# Side-chain replacements in a minibinder against a Tumebacillus PTS EIIA type-1 domain-containing protein

The binder covers a surface made of an N-terminal strand and a neighbouring helix on its target, a PTS EIIA type-1 domain-containing protein from Tumebacillus. The sequence shown may be a single domain of that protein.

Target sequence: MSLIIRQATLQDFAPIHKLLTTAGLSTAGLGDHIQNYLAVENPNEGKIVGTVGLEIYTEHERLYGLMRSLVLENSTLQAKMGMELLRLFFAYAETKELMALYLFTKSTGIDLFIHMGFSTVEADALPACISQSPSFLAYEGQEITAMVHAYKSTTYPHGHVDIVGN

Starting binder, 82 residues: NNTELLDRVVLDSVIVDLLRDEDGVFLRITYVDKPAFETDDSKIARAVIKEALRMFGLNVEDYADDIDRIIAKLEKLRAEEQ

Computed backbone of the complex, before any changes:
Amino acid sequence: MSLIIRQATLQDFAPIHKLLTTAGLSTAGLGDHIQNYLAVENPNEGKIVGTVGLEIYTEHERLYGLMRSLVLENSTLQAKMGMELLRLFFAYAETKELMALYLFTKSTGIDLFIHMGFSTVEADALPACISQSPSFLAYEGQEITAMVHAYKSTTYPHGHVDIVGN
Amino acid sequence: NNTELLDRVVLDSVIVDLLRDEDGVFLRITYVDKPAFETDDSKIARAVIKEALRMFGLNVEDYADDIDRIIAKLEKLRAEEQ
Repeated sequence: MSLIIRQATLQDFAPIHKLLTTAGLSTAGLGDHIQNYLAVENPNEGKIVGTVGLEIYTEHERLYGLMRSLVLENSTLQAKMGMELLRLFFAYAETKELMALYLFTKSTGIDLFIHMGFSTVEADALPACISQSPSFLAYEGQEITAMVHAYKSTTYPHGHVDIVGN
Repeated sequence: NNTELLDRVVLDSVIVDLLRDEDGVFLRITYVDKPAFETDDSKIARAVIKEALRMFGLNVEDYADDIDRIIAKLEKLRAEEQ
């Protein structure tokens, strides 16, 4: 057995931070959410070779998730396990009792996440906890599409409804 | 040497090992030619086992008793160590 997927710990901060910066990705908010990330470890080398992030926000006693960057250190690993890591991440995220899981992607990723059960969402329809997150603010001004997978219907006191409707 | 196998269930192409090392008791979910998933959390383990079975087109309900058994054993041993 060569590679292990597991929840990250505080000790994984530095190697995960390096993976993200080497891939040109934002590390905003990493320290606050690191223990919800998944890490991919090569146990023979004691090395972190991949990650995918989950950030969890609370708003009005409801939990909202934000999927962060899926990164594997090279294209060989991406080809071998990228889709499996993503599927296992979604299974992992499902255990967190979220109202919905959000992500931000470039136009080239939209079709993949539609296939995975996500829908596009306008920025002005995002929960405040997501639109004010360090991750969203780090991508301000870039051509980024927000997407959502709803686990539960939401009806706010002001008549707000989730984007999957009822 | 430093990781002890306490139990194993084989769910067709998916293997679930109950293990102990210096950090505690956990499950390792593996399938052929793919990375393992390790967790000490029962909810995460159930979700990951189910998804692994679905990756092979297997009916999760056919393995429910085996899944329940190894999850219950994890929970018992974790409670005894805390």

The target's strand, around Leu3 to Ile5, pairs with the binder's fourth strand through backbone hydrogen bonds. The target's helix, around Met81 to Thr95, meets the binder's first helix and presents hydrophobic Leu88, Ala91 and Tyr92 beside charged Glu84 and Arg87.

All structures and effects on binding described here are computed predictions, not measurements. Each trial makes replacements in the best binder so far, called the template, and is compared with it.

## Trial 1. A36I, F37N, M55F

On the binder's fourth strand, Ala36 pairs with the backbone of target Leu3 and Ile5, while Phe37 rests against target Ile5, Leu38 and Leu88. Met55, on the binder's helix, touches target Glu84, Arg87 and Leu88.

Together the replacements cause a large predicted loss, and the template stands. The variant cannot be placed reliably on the target. Exchanging an aromatic ring for a small polar amide in a hydrophobic patch is a plausible cause, though the effects cannot be separated.

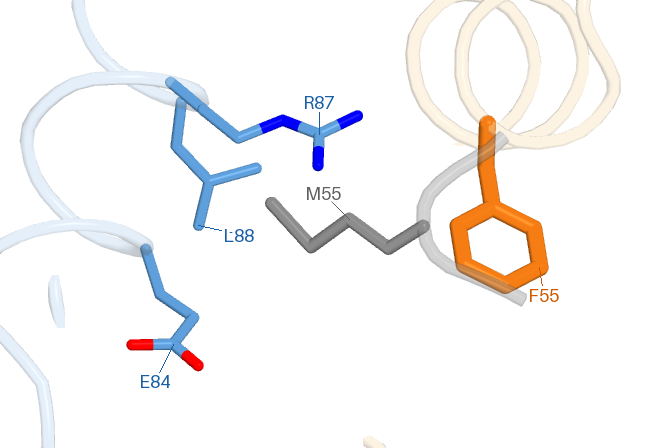
M55F is laid onto the earlier pose near target Glu84, Arg87 and Leu88, with the old side chain gray, the new one orange and target residues blue. These views use one predicted model apiece and draw its polar contacts as dashes; some don't hold up in repeat predictions, and the text doesn't count them.

## Trial 2. D12G, V25S, Y31W

Binder Asp12, in a loop, and Val25, in the third strand, have no lasting contact with the target. Tyr31, also in the third strand, only grazes target Glu84 and Leu88.

The result is a predicted gain, and this variant becomes the template. Trp31 settles against target Leu88, while Gly12 and Ser25 make no steady contact. The larger indole may reach the hydrophobic patch better, but it is not tested alone.

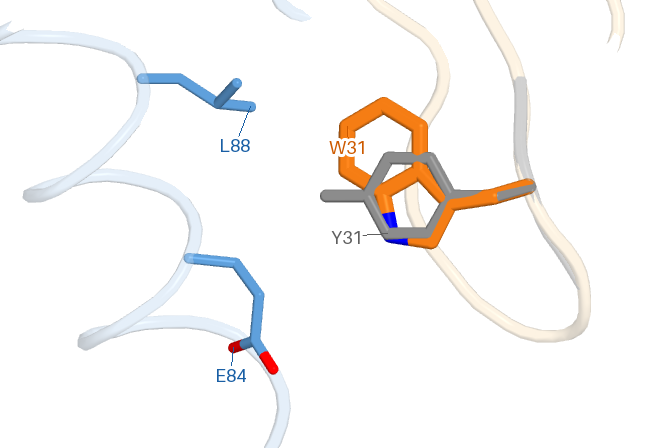
Y31W is shown beside target Glu84 and Leu88.

## Trial 3. A36F

Binder Ala36 takes part in the interface through its backbone, which bonds to target Leu3 and Ile5.

Phenylalanine brings a predicted loss and is not kept. The pairing survives, and the ring adds contacts with target Ser2 and Ile4. A bulky aromatic group may sit awkwardly here, but the contacts do not explain the loss.

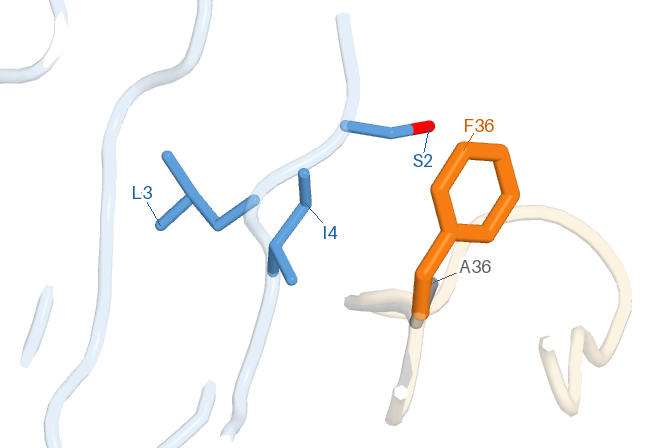
A36F is shown with target Ser2, Leu3 and Ile4.

## Trial 4. P35V, A36E, F37D

Binder Pro35 lies against target Leu3, Ile5 and Met81. Ala36 supplies strand pairing, and Phe37 covers target Ile5, Leu38 and Leu88.

A large predicted loss follows, leaving the template unchanged. No dependable bound arrangement emerges. Burying aspartate among hydrophobic residues would be costly, and both trials that make position 37 polar fare badly, although each includes other replacements.

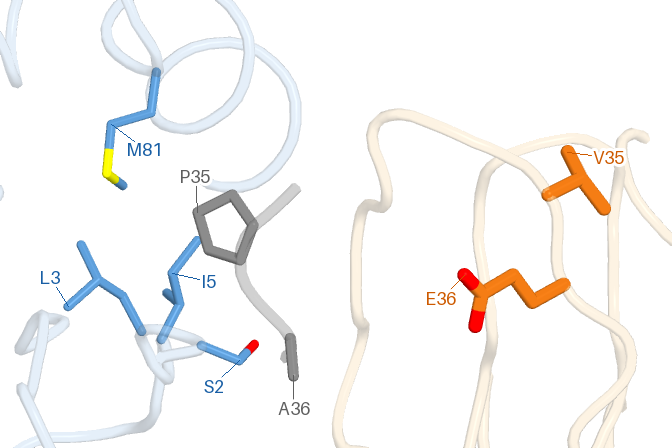
P35V and A36E are laid onto the earlier pose beside target Ser2, Leu3, Ile5 and Met81.

## Trial 5. K34S

Lys34, in the loop before the binder's fourth strand, leans on target Glu84 and forms a salt bridge with it.

Serine yields a predicted gain and is carried forward. It only brushes target Ser2 and Glu84. Binder Glu51 also loses contact with target Leu88, and binder Met55 with target Glu84. These changes do not account for the gain, but they suggest that this salt bridge is dispensable.

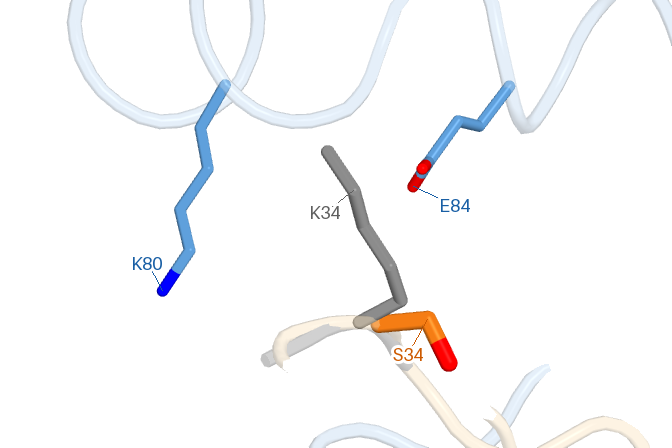
K34S is shown near target Lys80 and Glu84.

## Trial 6. P35K, A36S, F56K

Binder Pro35 touches target Leu3, Ile5 and Met81, and Ala36 pairs with the target's strand. Phe56, on the binder's helix, has no persistent partner on the target.

The combination gives a predicted gain and becomes the template. Lys35 forms a salt bridge with target Glu84 and a hydrogen bond to the backbone of target Lys80. Ser36 keeps the pairing, and Lys56 makes no steady contact. Binder Ser34 gains a backbone hydrogen bond with target Leu3, and Glu51 and Met55 recover their lost contacts. Removing proline may let the strand pair over a longer stretch, though no replacement can be credited individually.

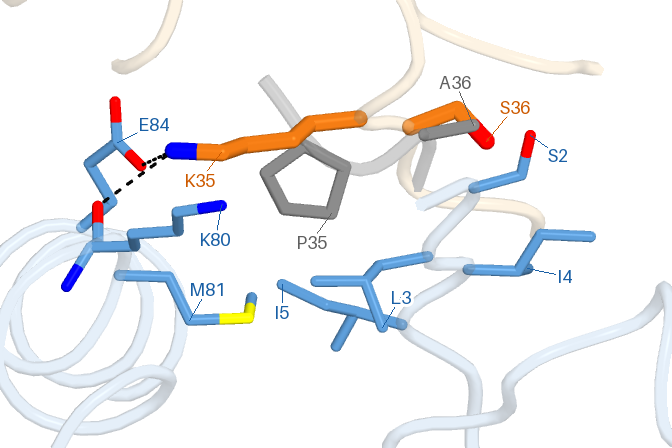
P35K and A36S are shown with target Ser2 to Ile5, Lys80, Met81 and Glu84.

## Trial 7. S34P

Binder Ser34 bonds through its backbone to target Leu3.

Predicted binding is essentially unchanged, so serine stays. Pro34 keeps that bond and touches target Ser2, while binder Lys35 gains contact with target Leu3. Since proline has no amide hydrogen, the bond presumably uses the carbonyl, which either residue can supply.

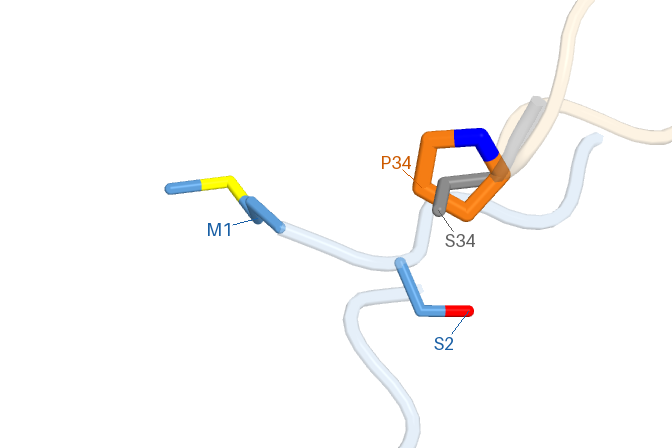
S34P is shown beside target Met1 and Ser2.

## Trial 8. E38P, K43R, M55E

Glu38, on the binder's fourth strand, touches target Ile4 and bonds to the backbone of target Ile5. On the binder's helix, Lys43 meets target Thr95, and Met55 meets target Glu84, Arg87 and Leu88.

This variant shows a large predicted loss and is set aside. Pro38 touches target Ile4 and Arg6 but loses the backbone bond, as expected without an amide hydrogen. Glu55 puts negative charge beside target Glu84, and Arg43 forms a salt bridge with target Glu97. The template's hydrogen bonds from Trp31 to target Glu84 and from Lys35 to target Lys80 disappear, as does the salt bridge from Glu51 to target Arg87. Broken pairing and charge repulsion may both contribute.

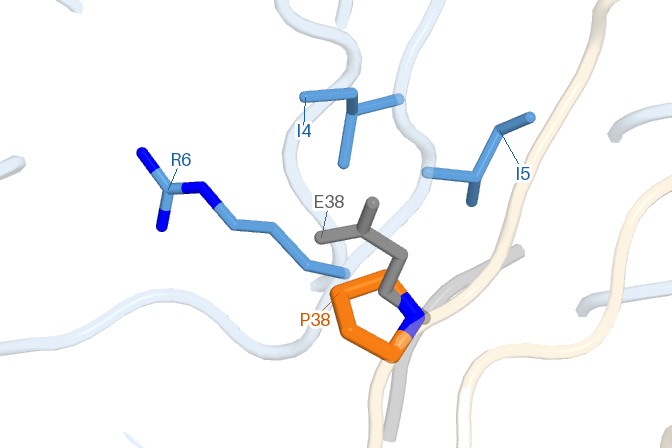
E38P is shown with target Ile4, Ile5 and Arg6.

## Trial 9. K43R, A47K, M55V

Along the binder's helix, Lys43 touches target Thr95, Ala47 faces target Ala91, and Met55 reaches target Glu84, Arg87 and Leu88.

The outcome is a predicted loss, and the template is retained. Arg43 and Lys47 form salt bridges with target Glu97 and Glu94, respectively. However, Val55 makes no steady contact, and binder Glu51 loses target Ala91 and its salt bridge with target Arg87. The new ion pairs at the edge apparently cannot offset weaker packing between the helices.

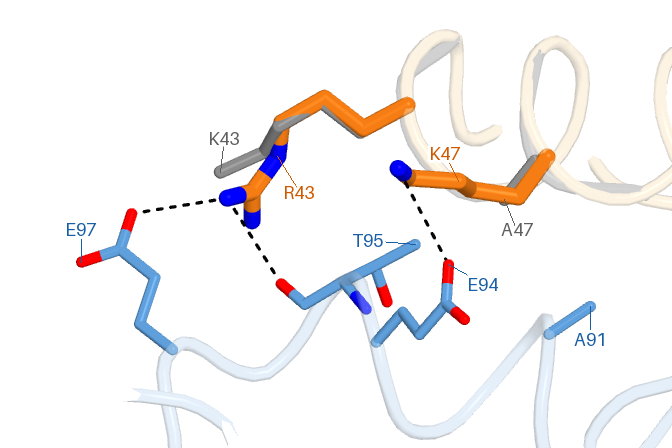
A47K and K43R are shown with target Ala91, Glu94, Thr95 and Glu97.

## Trial 10. E38F, I44S, A47N

Binder Glu38 pairs with target Ile5 and touches target Ile4. On the binder's helix, Ile44 sits against target Tyr92 and Thr95, and Ala47 against target Ala91.

The replacements produce a large predicted loss and are discarded. The binder shifts, so that Phe38 pairs with target Leu3 and touches target Ile5, Met81 and Glu84. Ser44 and Asn47 leave the target's helix, binder Phe37 loses target Leu38, and binder Glu51 loses its salt bridge. Polar residues at 44 and 47 may remove a hydrophobic anchor, or Phe38 may favor a different strand register.

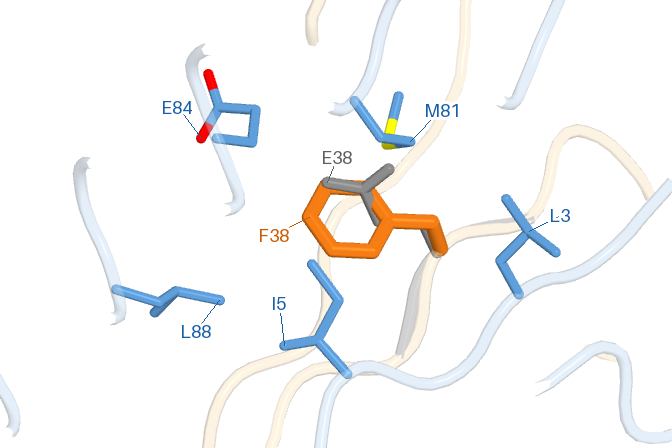
E38F is shown near target Leu3, Ile5, Met81, Glu84 and Leu88, with the old binder laid onto the new pose.

## Trial 11. E38Q, K43R, I44L

Binder Glu38 contacts target Ile4 and Ile5, Lys43 touches target Thr95, and Ile44 touches target Tyr92 and Thr95.

There is no appreciable predicted change, and the template stays. Gln38 preserves the strand contacts, and Arg43 adds a salt bridge with target Glu97. Leu44 keeps target Tyr92 while trading Thr95 for Gln7. These conservative replacements seem to leave the pairing and hydrophobic cover intact.

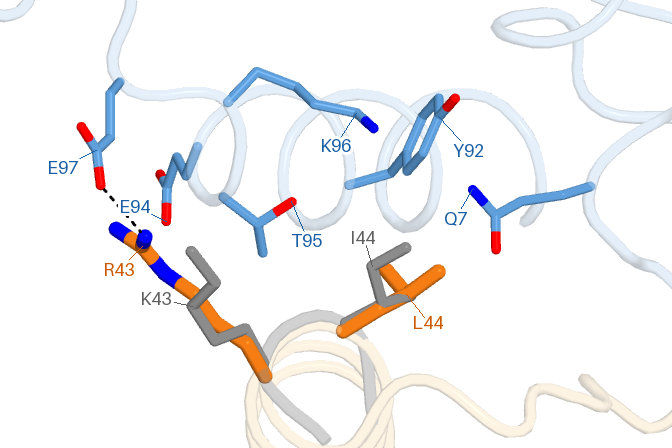
I44L and K43R are shown with target Gln7, Tyr92, Thr95 and Glu97.

## Trial 12. V10D, D40P, K56Q

Binder Val10 in the first strand, Asp40 in a loop and Lys56 in the helix all lack stable contact with the target.

The prediction hardly moves, and none is adopted. The new residues are equally uninvolved in the interface, which probably explains the result.

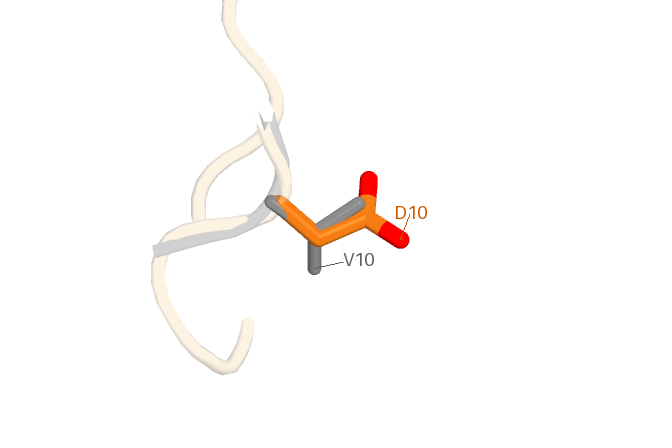
V10D is shown with no target residue near enough to be drawn.

## Trial 13. S36E

The backbone of binder Ser36 pairs with target Leu3 and Ile5.

Glutamate gives neither a predicted gain nor a loss, so serine remains. The pairing persists without new side-chain contacts. This tolerance suggests that A36E is not the main problem in trial 4, although the template differs.

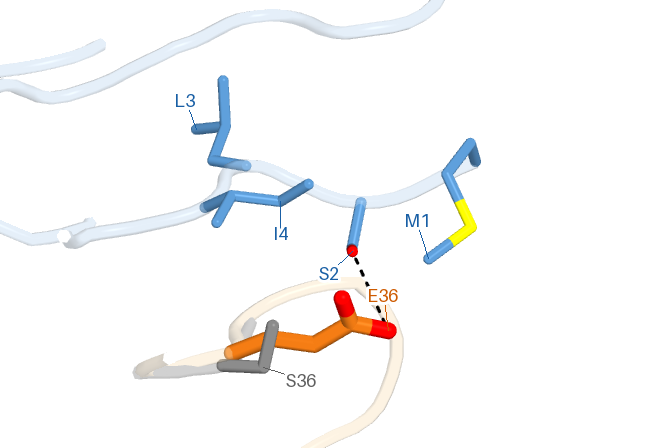
S36E is shown with target Met1, Ser2, Leu3 and Ile4.

## Trial 14. S36Q

Binder Ser36, paired with target Leu3 and Ile5, now becomes an uncharged amide.

Predicted binding stays level, and the replacement is not retained. Gln36 makes the same backbone bonds, so charge appears to matter little here.

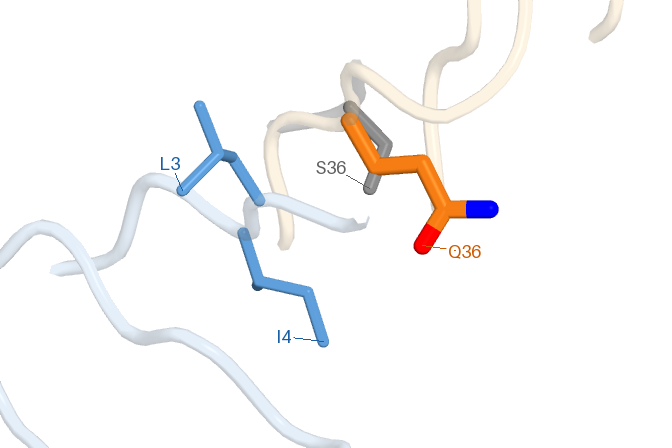
S36Q is shown beside target Leu3 and Ile4.

## Trial 15. K43V

Lys43, on the binder's helix, rests on target Thr95.

The template stands, as valine makes little predicted difference. Val43 still touches target Thr95, suggesting that this contact needs no positive charge.

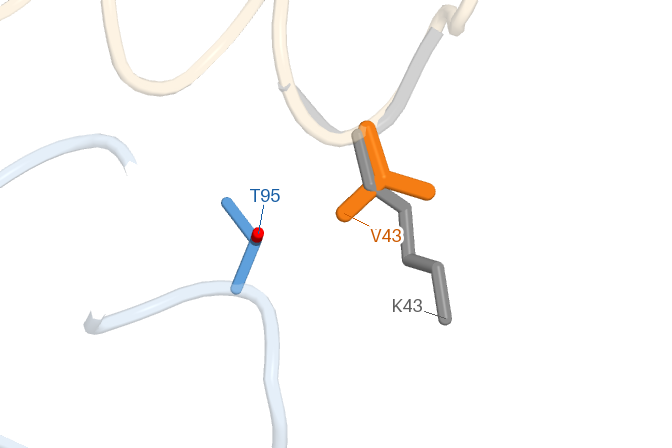
K43V is shown against target Thr95.

## Trial 16. K35E

Binder Lys35 forms a salt bridge with target Glu84 and bonds to the backbone of target Lys80.

Reversing the charge is neutral in the prediction, and lysine is kept. Glu35 lies against target Lys80 and Met81, close to the like charge of Glu84. Binder Trp31 loses its hydrogen bond to target Glu84 but gains contact with target Ile5. The new packing may compensate, or the lysine's salt bridge may contribute little to the gain in trial 6.

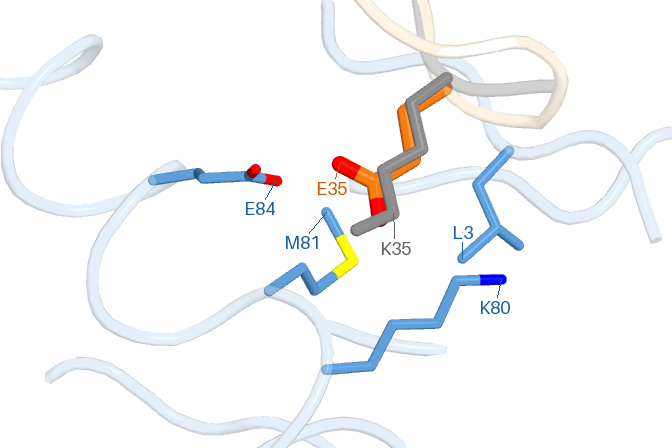
K35E is shown with target Leu3, Lys80, Met81 and Glu84.

## Trial 17. F37W

Binder Phe37 covers target Ile5, Leu38 and Leu88.

Tryptophan leaves predicted binding about the same and is not adopted. Trp37 keeps those contacts and reaches target Tyr92, while binder Trp31 gains target Ile5. The patch seems to accept either ring without rewarding the extra size.

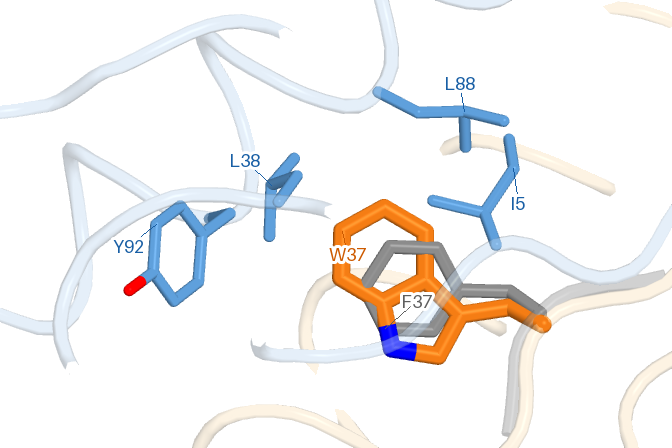
F37W is shown with target Ile5, Leu38, Leu88 and Tyr92.

## The resulting design

The best design is the template from trial 6, carrying D12G, V25S, Y31W, K34S, P35K, A36S and F56K. It shows a large predicted gain over the start, with a confidently modelled interface.

Final binder: NNTELLDRVVLGSVIVDLLRDEDGSFLRITWVDSKSFETDDSKIARAVIKEALRMKGLNVEDYADDIDRIIAKLEKLRAEEQ

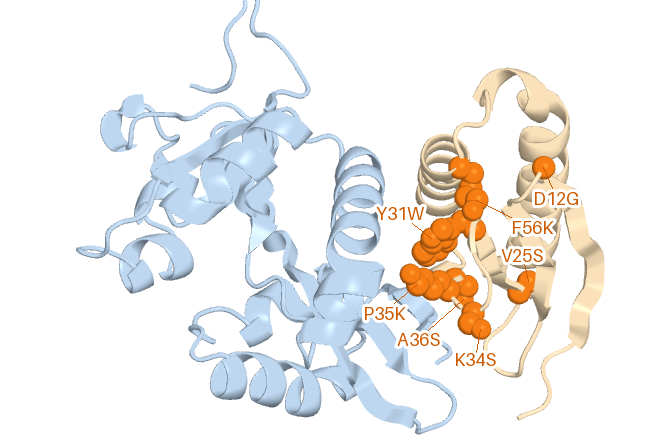
The final complex is shown with the target pale blue, the binder pale orange and side chains that differ from the start as orange spheres.

## What the predictions favor

The predictions favor backbone pairing of binder positions 34, 36 and 38 with target Leu3 and Ile5. Serine or proline suits 34, and serine, glutamate or glutamine suits 36. Position 35 accepts lysine or glutamate. Beside this strand, an aromatic residue at 37 covers target Ile5, Leu38 and Leu88, with Trp31 adding to the packing on Leu88.

On the binder's helix, the favored pattern is isoleucine or leucine at 44 against target Tyr92, alanine at 47 opposite target Ala91, glutamate at 51 paired with target Arg87, and methionine at 55 reaching target Leu88. Position 43 is permissive, and extra salt bridges at that edge bring no evident benefit.

Phenylalanine at 36 is disfavored on its own. On the evidence of combined replacements, the predictions also argue against polar residues at 37, 44 and 47, proline or phenylalanine at 38, and a short or acidic side chain at 55.